# Mutational analysis of a minibinder against an Htaa domain

The target is an Htaa domain-containing protein from Micrococcales, possibly a single domain of it. Its site consists largely of loops, bordered by helical and strand residues.

Target sequence: MSGVSPASLDWGIKRTFIEYVSGLDDGEITAAEPATVCGLGRFSFPAQPGSQLDPKTGFGVLKFSGTAHARGHFGMMSVTITDPWIEIGLDGAALTIPDPDRDPASGKRIALATLTLETEDGSNIWVDIASTLAVEAIGVFNRQYESGSAMDPVTVVYAQR

Starting minibinder, 63 residues: NDYPGLSDEEKARFERAMAEARAPYKDGEAPISEEEALRYADEGAAKGATIDELIASYREFMR

Predicted starting complex, target first:
Amino acid sequence: MSGVSPASLDWGIKRTFIEYVSGLDDGEITAAEPATVCGLGRFSFPAQPGSQLDPKTGFGVLKFSGTAHARGHFGMMSVTITDPWIEIGLDGAALTIPDPDRDPASGKRIALATLTLETEDGSNIWVDIASTLAVEAIGVFNRQYESGSAMDPVTVVYAQR
Amino acid sequence: NDYPGLSDEEKARFERAMAEARAPYKDGEAPISEEEALRYADEGAAKGATIDELIASYREFMR
Repeated sequence: MSGVSPASLDWGIKRTFIEYVSGLDDGEITAAEPATVCGLGRFSFPAQPGSQLDPKTGFGVLKFSGTAHARGHFGMMSVTITDPWIEIGLDGAALTIPDPDRDPASGKRIALATLTLETEDGSNIWVDIASTLAVEAIGVFNRQYESGSAMDPVTVVYAQR
Repeated sequence: NDYPGLSDEEKARFERAMAEARAPYKDGEAPISEEEALRYADEGAAKGATIDELIASYREFMR
């Protein structure tokens, strides 16, 4: 992706989860800036500076910012996804977030989802990237879903030059 | 009582509901800790939620 930079990461997170929260009497689905949300929980996380992919290997990090919130049951259920990044390396691609169990200043991140990033004609396909829940992130969803559970597909939108 | 939004009776009722709902889970595997659940129940009660509503919501979340 030489010379072109990402504009946003678009993601519905997990449709069955969003539908569950939306059905609660006190269910709330919101986004905190710079992220936005529309429709039934479709989020857009704008790109932040510092994204880099090595043109030789395709490895690197795409960085996005903002927060998605889902809340219900008087706050007993609270799911927060902040500043998602896509990290691509020898072990494949993952969508990561800051580790919720550590000080944000630590810089520690966990994998939220494993991504199956495909290619066509030597270029990555950034639309509808298949995703599954990572084992590190089971607690993010209050242990309601097993690792490997299907998540919504992830789309990276690139700005035209 | 560390949870002033709940009477002693309401707290006892909520604790009983927690004990019942948590029984199937192994240690550390429940969706929410007892302390966190009580804190949110206390806050809900302070905002006018009834103990029946709080227990029903907890049970559904734990299901």

One target loop presents H73, F74, G75 and M76, followed by strand residue M77, and another presents the polar N142, R143 and Q144. Initially, binder F14, I32, Y40, Y58 and F61 surround target M76, binder A49, L54 and S57 meet target F74, and binder E29 and P31 face the polar loop.

All structures and effects on binding described here come from computation rather than experiment. Each mutant is built on, and compared with, the template, meaning the best design so far. All mutations are in the binder.

## Helix 2 and the preceding loop

A41→L is predicted to be a large regression from the template. Binder A41, in helix 2, only grazes target M76, and the mutant cannot be placed reliably on the target. Leucine may need more room than this position offers, crowding either the interface or the binder's own core.

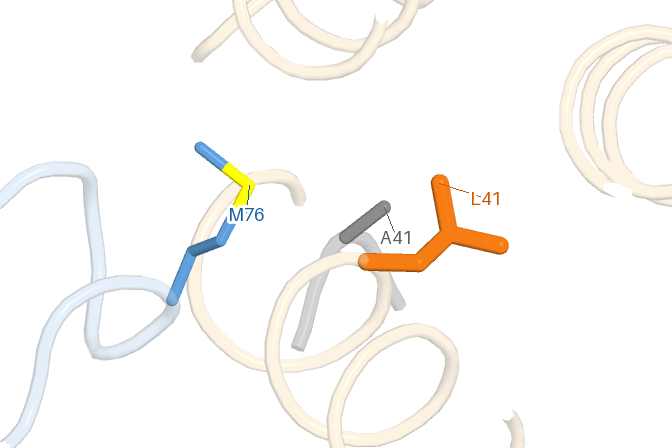
A41→L beside target M76, with the old side chain gray, the new one orange and target residues blue. Here and below, any dashes link polar atoms that lie close in one sampled model; the text counts only contacts that most of the models share.

E29→V + G44→R probably brings a large loss in predicted affinity. In the template, the backbone of loop residue E29 hydrogen-bonds to target R143, while G44 in helix 2 lightly touches target F74. No dependable complex emerges. Removing an acid near an arginine, or adding a long cation beside a phenyl ring, could each be responsible.

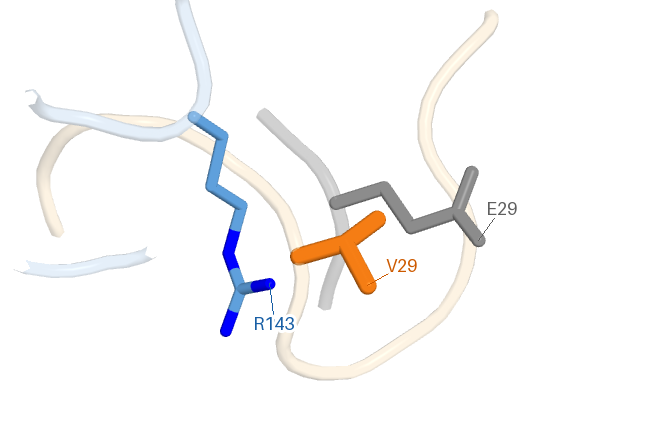
E29→V beside target R143.

With G28→E + A37→F on the binder, computed binding falls sharply. Binder G28 in the loop and A37 in helix 2 make only glancing contact with target R143 and M76, respectively. The mutant's binding mode is uncertain. Losing glycine may restrict the loop, and phenylalanine may overfill the space left for alanine.

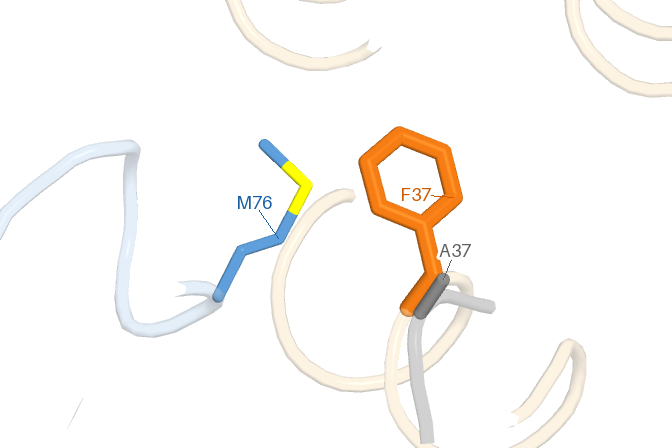
A37→F from the double mutant, beside target M76.

If I32→E + E60→T is introduced, the target is expected to find the binder a far looser partner. Binder loop residue I32 rests against target M76, and E60 in helix 3 against target H73, but the mutant has no trustworthy placement. A carboxylate poorly replaces a hydrocarbon beside methionine, although the threonine may also contribute.

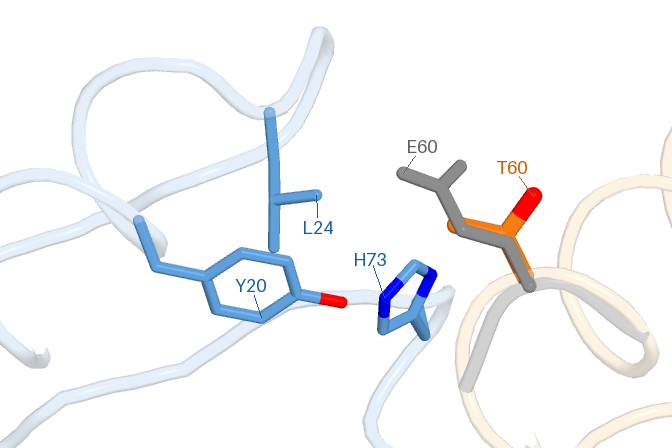
E60→T with target Y20, L24 and H73, the mutant overlaid on the earlier design's pose.

In the model, P31→T + I32→M seems strongly unfavorable to binding. These adjacent loop residues of the template lie against target N142 and M76, respectively, and the mutant does not dock convincingly. Methionine preserves hydrophobicity, so its different shape, the loss of proline's rigidity, or both may be the difficulty.

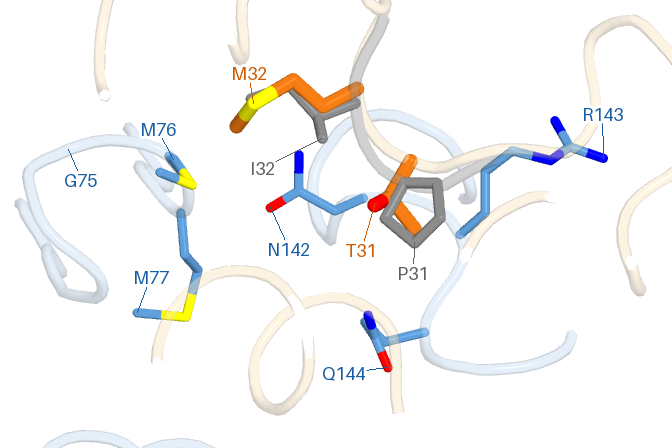
P31→T + I32→M overlaid on the earlier design's pose, with target G75–M77 and N142–Q144.

A37→F alone registers as a large computed step back from the template. The alanine's marginal contact with target M76 gives way to an unresolved binding mode. This mutation therefore does the damage without help from G28→E, suggesting that a residue with little target contact can still have little room to grow.

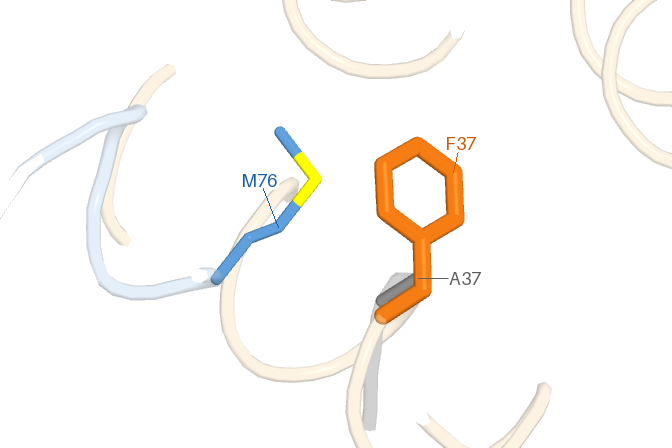
The single mutation A37→F beside target M76.

## The helical face around target H73–M76

The likely reading of F14→Y is a loss in predicted affinity. Binder F14, in helix 1, sits against target M76, whereas the tyrosine only brushes it. The added hydroxyl may be awkward to accommodate in this nonpolar cluster, displacing the ring from the methionine.

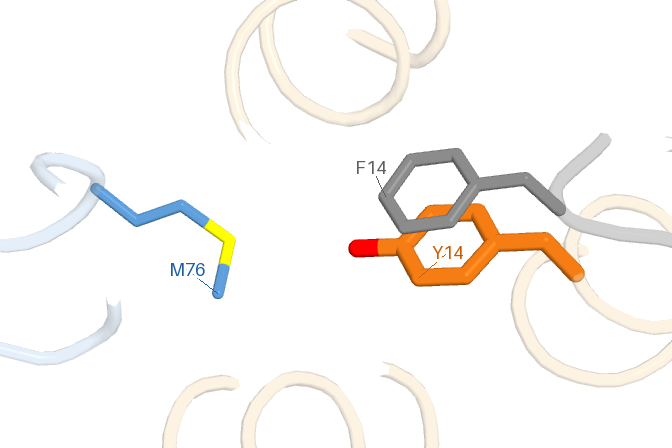
F14→Y beside target M76.

I32→L + Y40→N sends modelled binding far below that of the template. Binder I32 and helix 2 residue Y40 both cover target M76, with Y40 also lying over target G75. No reliable pose is found for the mutant. A small polar amide may leave this patch uncovered, though the altered branching at position 32 cannot be excluded.

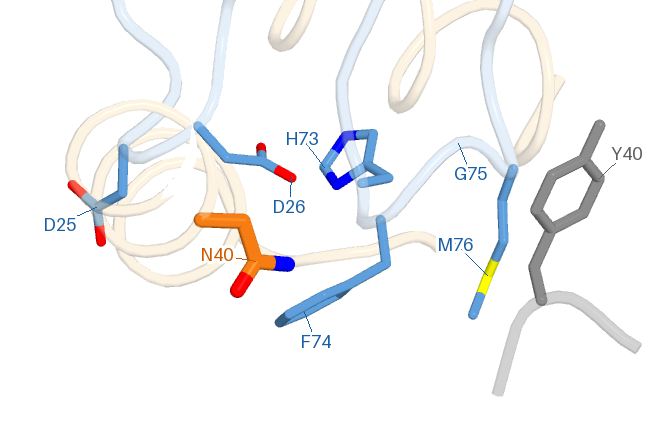
Y40→N overlaid on the earlier design's pose, with target D25, D26 and H73–M76.

If Y40→L + E60→D is engineered into the binder, the target is predicted to gain a tighter partner. Binder L40 keeps the contacts with target G75 and M76, so these need no aromatic ring. Binder D60 stays against target H73, as glutamate does, and adds hydrogen bonds to H73 and target Y20. The shorter acid may position its carboxylate better, but neither mutation is tested alone. This mutant becomes the template.

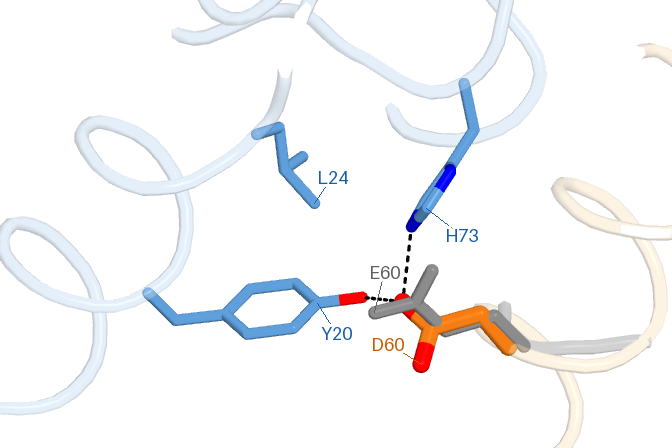
E60→D with target Y20, L24 and H73.

A45→K, placed in the new template, appears inconsequential for computed binding. Neither alanine nor lysine at this helix 2 position makes persistent contact with the target, so the added charge presumably reaches solvent. The mutation is not retained.

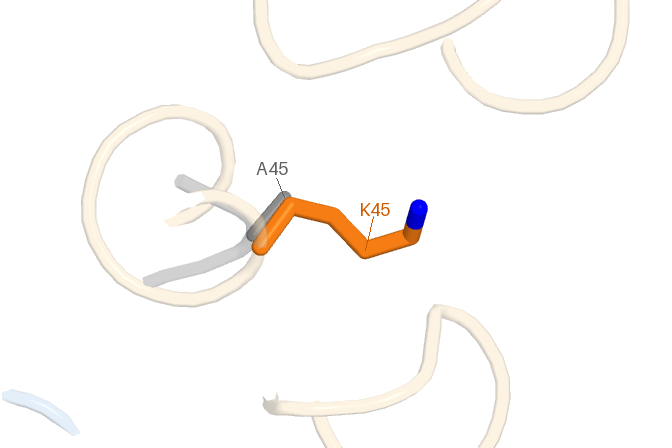
A45→K, with no target residue close enough to be drawn.

## Helix 3 and neighboring contacts

P31→D + F61→L marks a steep predicted decline from the template. Binder D31 maintains contact with target N142 and adds a hydrogen bond to it. In helix 3, F61 spans target H73, M76, M77, N142 and Q144, whereas leucine keeps only the methionine contacts and the backbone hydrogen bond to Q144. Losing the ring that bridges the target loops is a plausible cause, although the aspartate may carry its own cost.

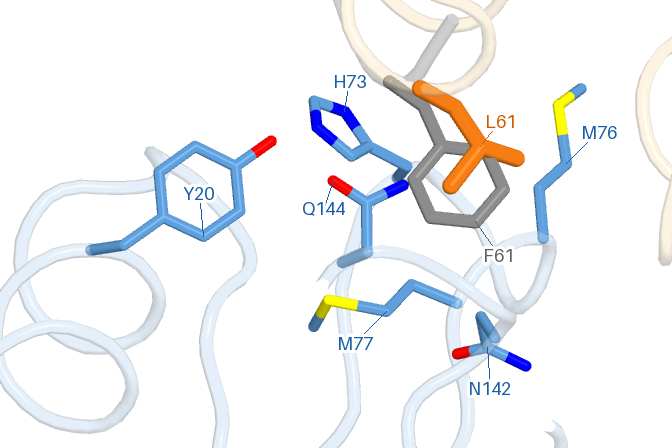
F61→L with target Y20, H73, M76, M77, N142 and Q144.

For L40→I + S57→M, a major loss of affinity is expected. Binder L40 covers target G75 and M76, while S57 in helix 3 nestles against target H73 and F74 and hydrogen-bonds to the histidine. The mutant complex is poorly defined. Methionine replaces a compact hydroxyl group with bulk, and β-branched isoleucine may suit helix 2 less well than leucine.

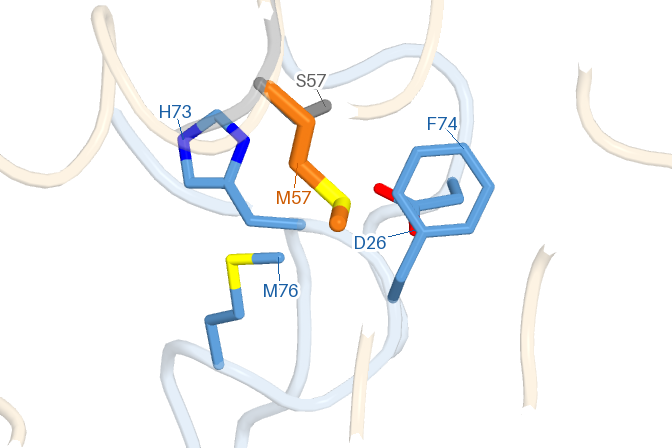
S57→M overlaid on the earlier design's pose, with target D26, H73, F74 and M76.

With P31→L + A37→E, predicted binding drops substantially. Binder L31 still meets target N142, and E37 remains at the fringe of target M76. The changes appear in helix 3, where D60 loses its hydrogen bond to target H73 and S57 exchanges packing against that histidine for a backbone hydrogen bond. The local contacts do not explain the result, though an indirect shift of the helices is possible.

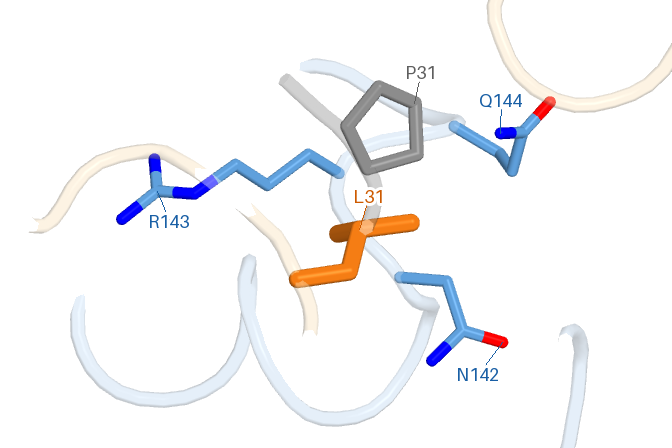
P31→L with target N142, R143 and Q144.

If the binder carries E53→R + D60→I, it is modelled as a much weaker partner. Both positions are in helix 3, where E53 skims target F74 and D60 hydrogen-bonds to target Y20 and H73. The mutant cannot be positioned with confidence. Isoleucine's side chain cannot form those bonds, and together the mutations make the helix markedly less acidic, either of which could matter.

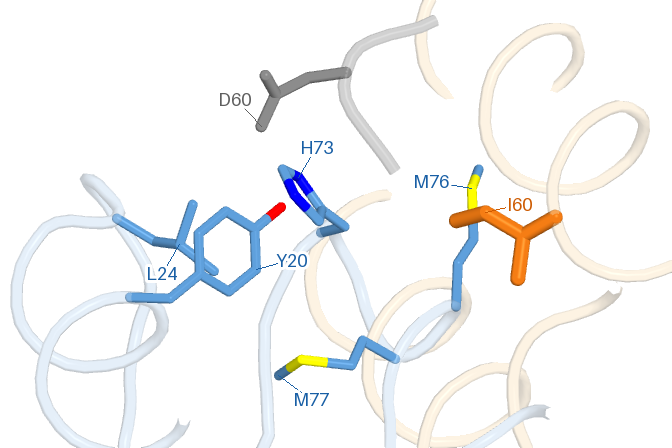
D60→I overlaid on the earlier design's pose, with target Y20, L24, H73, M76 and M77.

D60→S + F61→Y appears highly detrimental to predicted binding. In the template, D60 engages target Y20 and H73 while F61 lies between the target loops, but the mutant yields no credible arrangement. Serine removes the charge, and tyrosine's hydroxyl may not fit among the ring's close neighbors. Their effects cannot be separated.

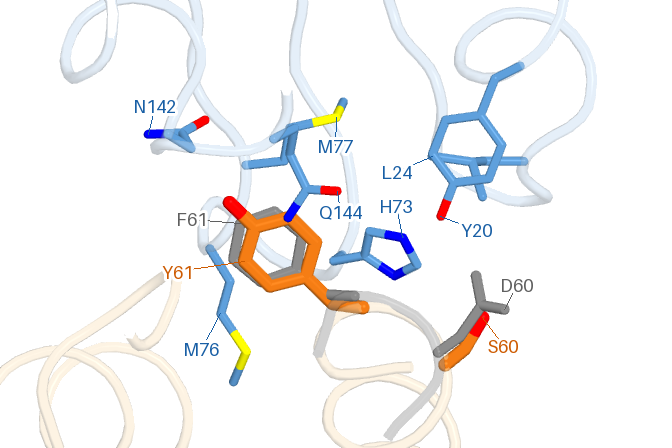
D60→S + F61→Y with target Y20, L24, H73, M76, M77, N142 and Q144.

## The edges at target F74 and N142

D42→N + G44→N is a predicted improvement on the template. Neither helix 2 position has a lasting target contact beforehand, and N42 gains none. Binder N44, however, lies against target F74 and hydrogen-bonds to its backbone, a role well suited to an amide. Binder E53 also settles against F74, while binder F14 leaves target M76, and target H73 loses its packing with binder S57 and hydrogen bond with binder D60. N44 is the likelier contributor, though it is not isolated. Both mutations enter the template.

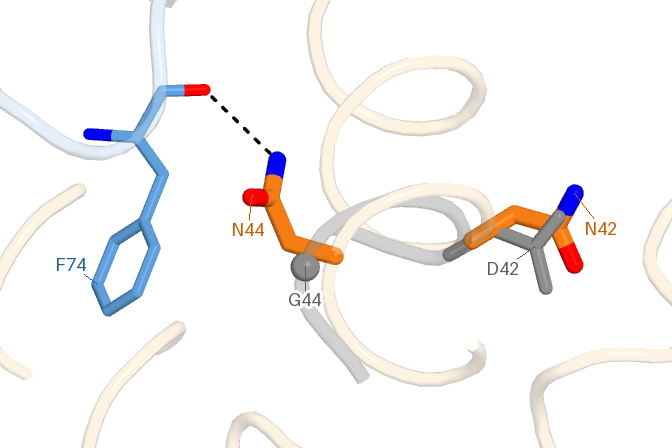
D42→N + G44→N with target F74.

P31→S probably gives a gain in computed affinity. Where proline simply rests against target N142, serine adds hydrogen bonds through both backbone and side chain. Binder Y25, also in the loop, now hydrogen-bonds to N142 and lies against it and target R143. Serine supplies a hydroxyl and a backbone NH that proline lacks, which may let the loop fit this polar surface more closely. The mutation is carried forward.

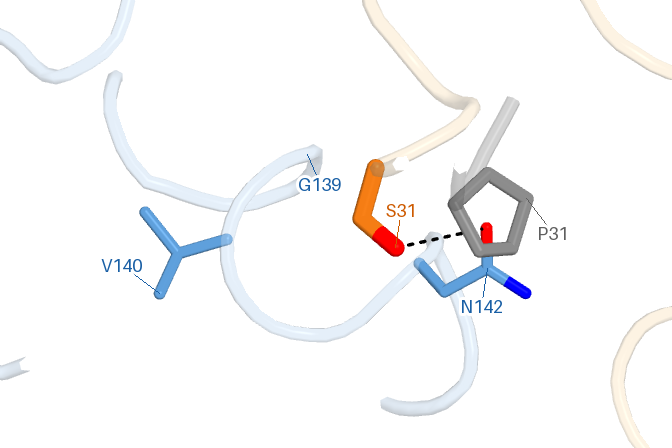
P31→S with target G139, V140 and N142, the old binder overlaid on the new pose.

Y25→F + E53→D lowers predicted binding greatly relative to the template. Binder D53 keeps the contact with target F74, but F25 no longer engages the target. Binder E29 loses its packing and salt bridge with target R143, and binder S31 its backbone hydrogen bond to target N142. Renewed contacts from binder S57 to target H73, and from binder D60 to target Y20 and H73, do not compensate. The tyrosine hydroxyl may anchor the loop, although D53 could share responsibility.

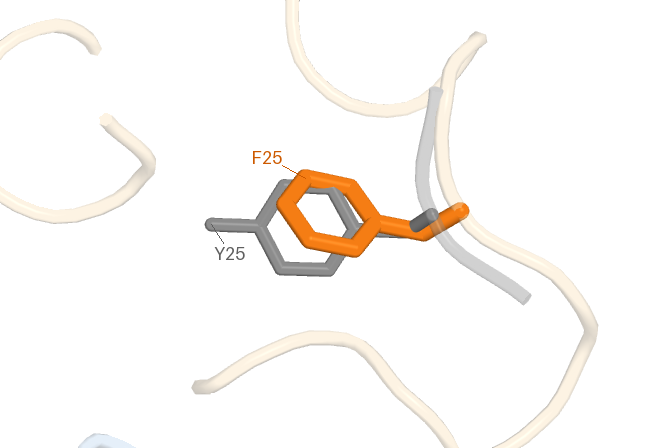
Y25→F, the old binder overlaid on the new pose, with no target residue close enough to be drawn.

If Y25→R + A49→V is built in, the expected result is a far looser partner for the target. Binder loop residue V49 meets target F74 as alanine does, but R25 lacks tyrosine's contacts with target N142 and R143. Binder E29 again loses its salt bridge and packing, and S31 its backbone hydrogen bond. New hydrogen bonds link binder G28 to target R143, and binder S31 to target Q144 and the N142 backbone. The loop apparently rearranges, perhaps through repulsion between the arginines, though a cost from valine remains possible.

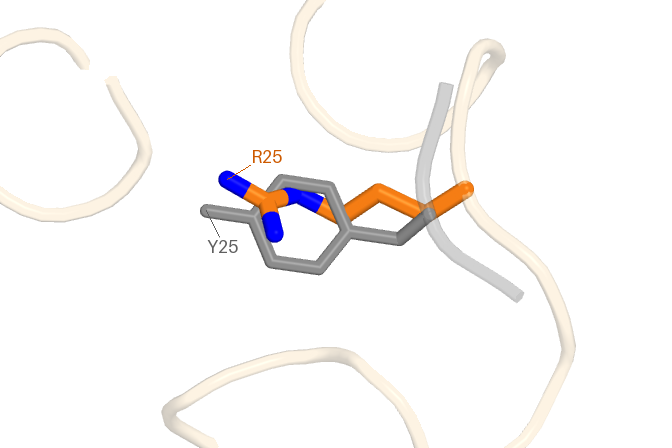
Y25→R, the old binder overlaid on the new pose, with no target residue near enough to show.

## The complete interface

The best design carries P31→S + Y40→L + D42→N + G44→N + E60→D. It is predicted to bind far better than the starting design, and its interface is modelled with confidence.

Final sequence: NDYPGLSDEEKARFERAMAEARAPYKDGEASISEEEALRLANENAAKGATIDELIASYRDFMR

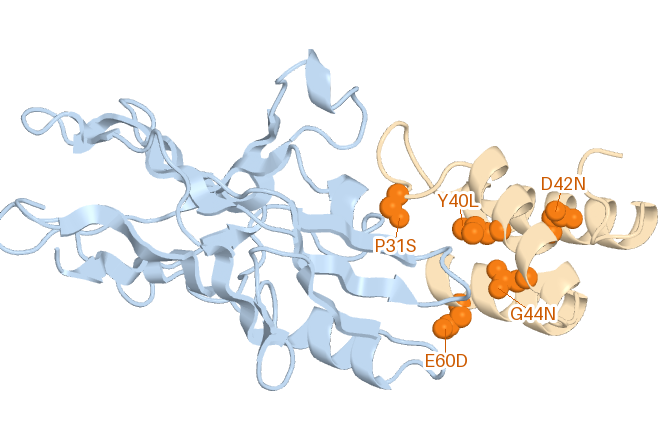
The final complex, with the target pale blue, the binder pale orange and side chains that differ from the start as orange spheres.

The predictions favor a closely fitted hydrophobic surface around target F74 and M76. Binder I32, L40, Y58 and F61 enclose the methionine, with phenylalanine at 61 also reaching target H73, M77 and N142. Binder A49, E53, L54 and S57 line target F74, joined by an asparagine at 44 that bonds to its backbone. Beside target H73, the favored design has a small hydroxyl at 57 and a short acid at 60, although the acid's hydrogen bonds do not persist in the final complex.

At target N142 and R143, the predictions favor polar partners: tyrosine at binder position 25, serine at 31 and a salt-bridging glutamate at 29. They disfavor bulky replacements for binder A37 and A41, and a hydroxyl on F14. Paired mutations, whose effects are harder to assign, also argue against replacing binder Y25, E29, I32, S57 or F61, or removing the acid at 60.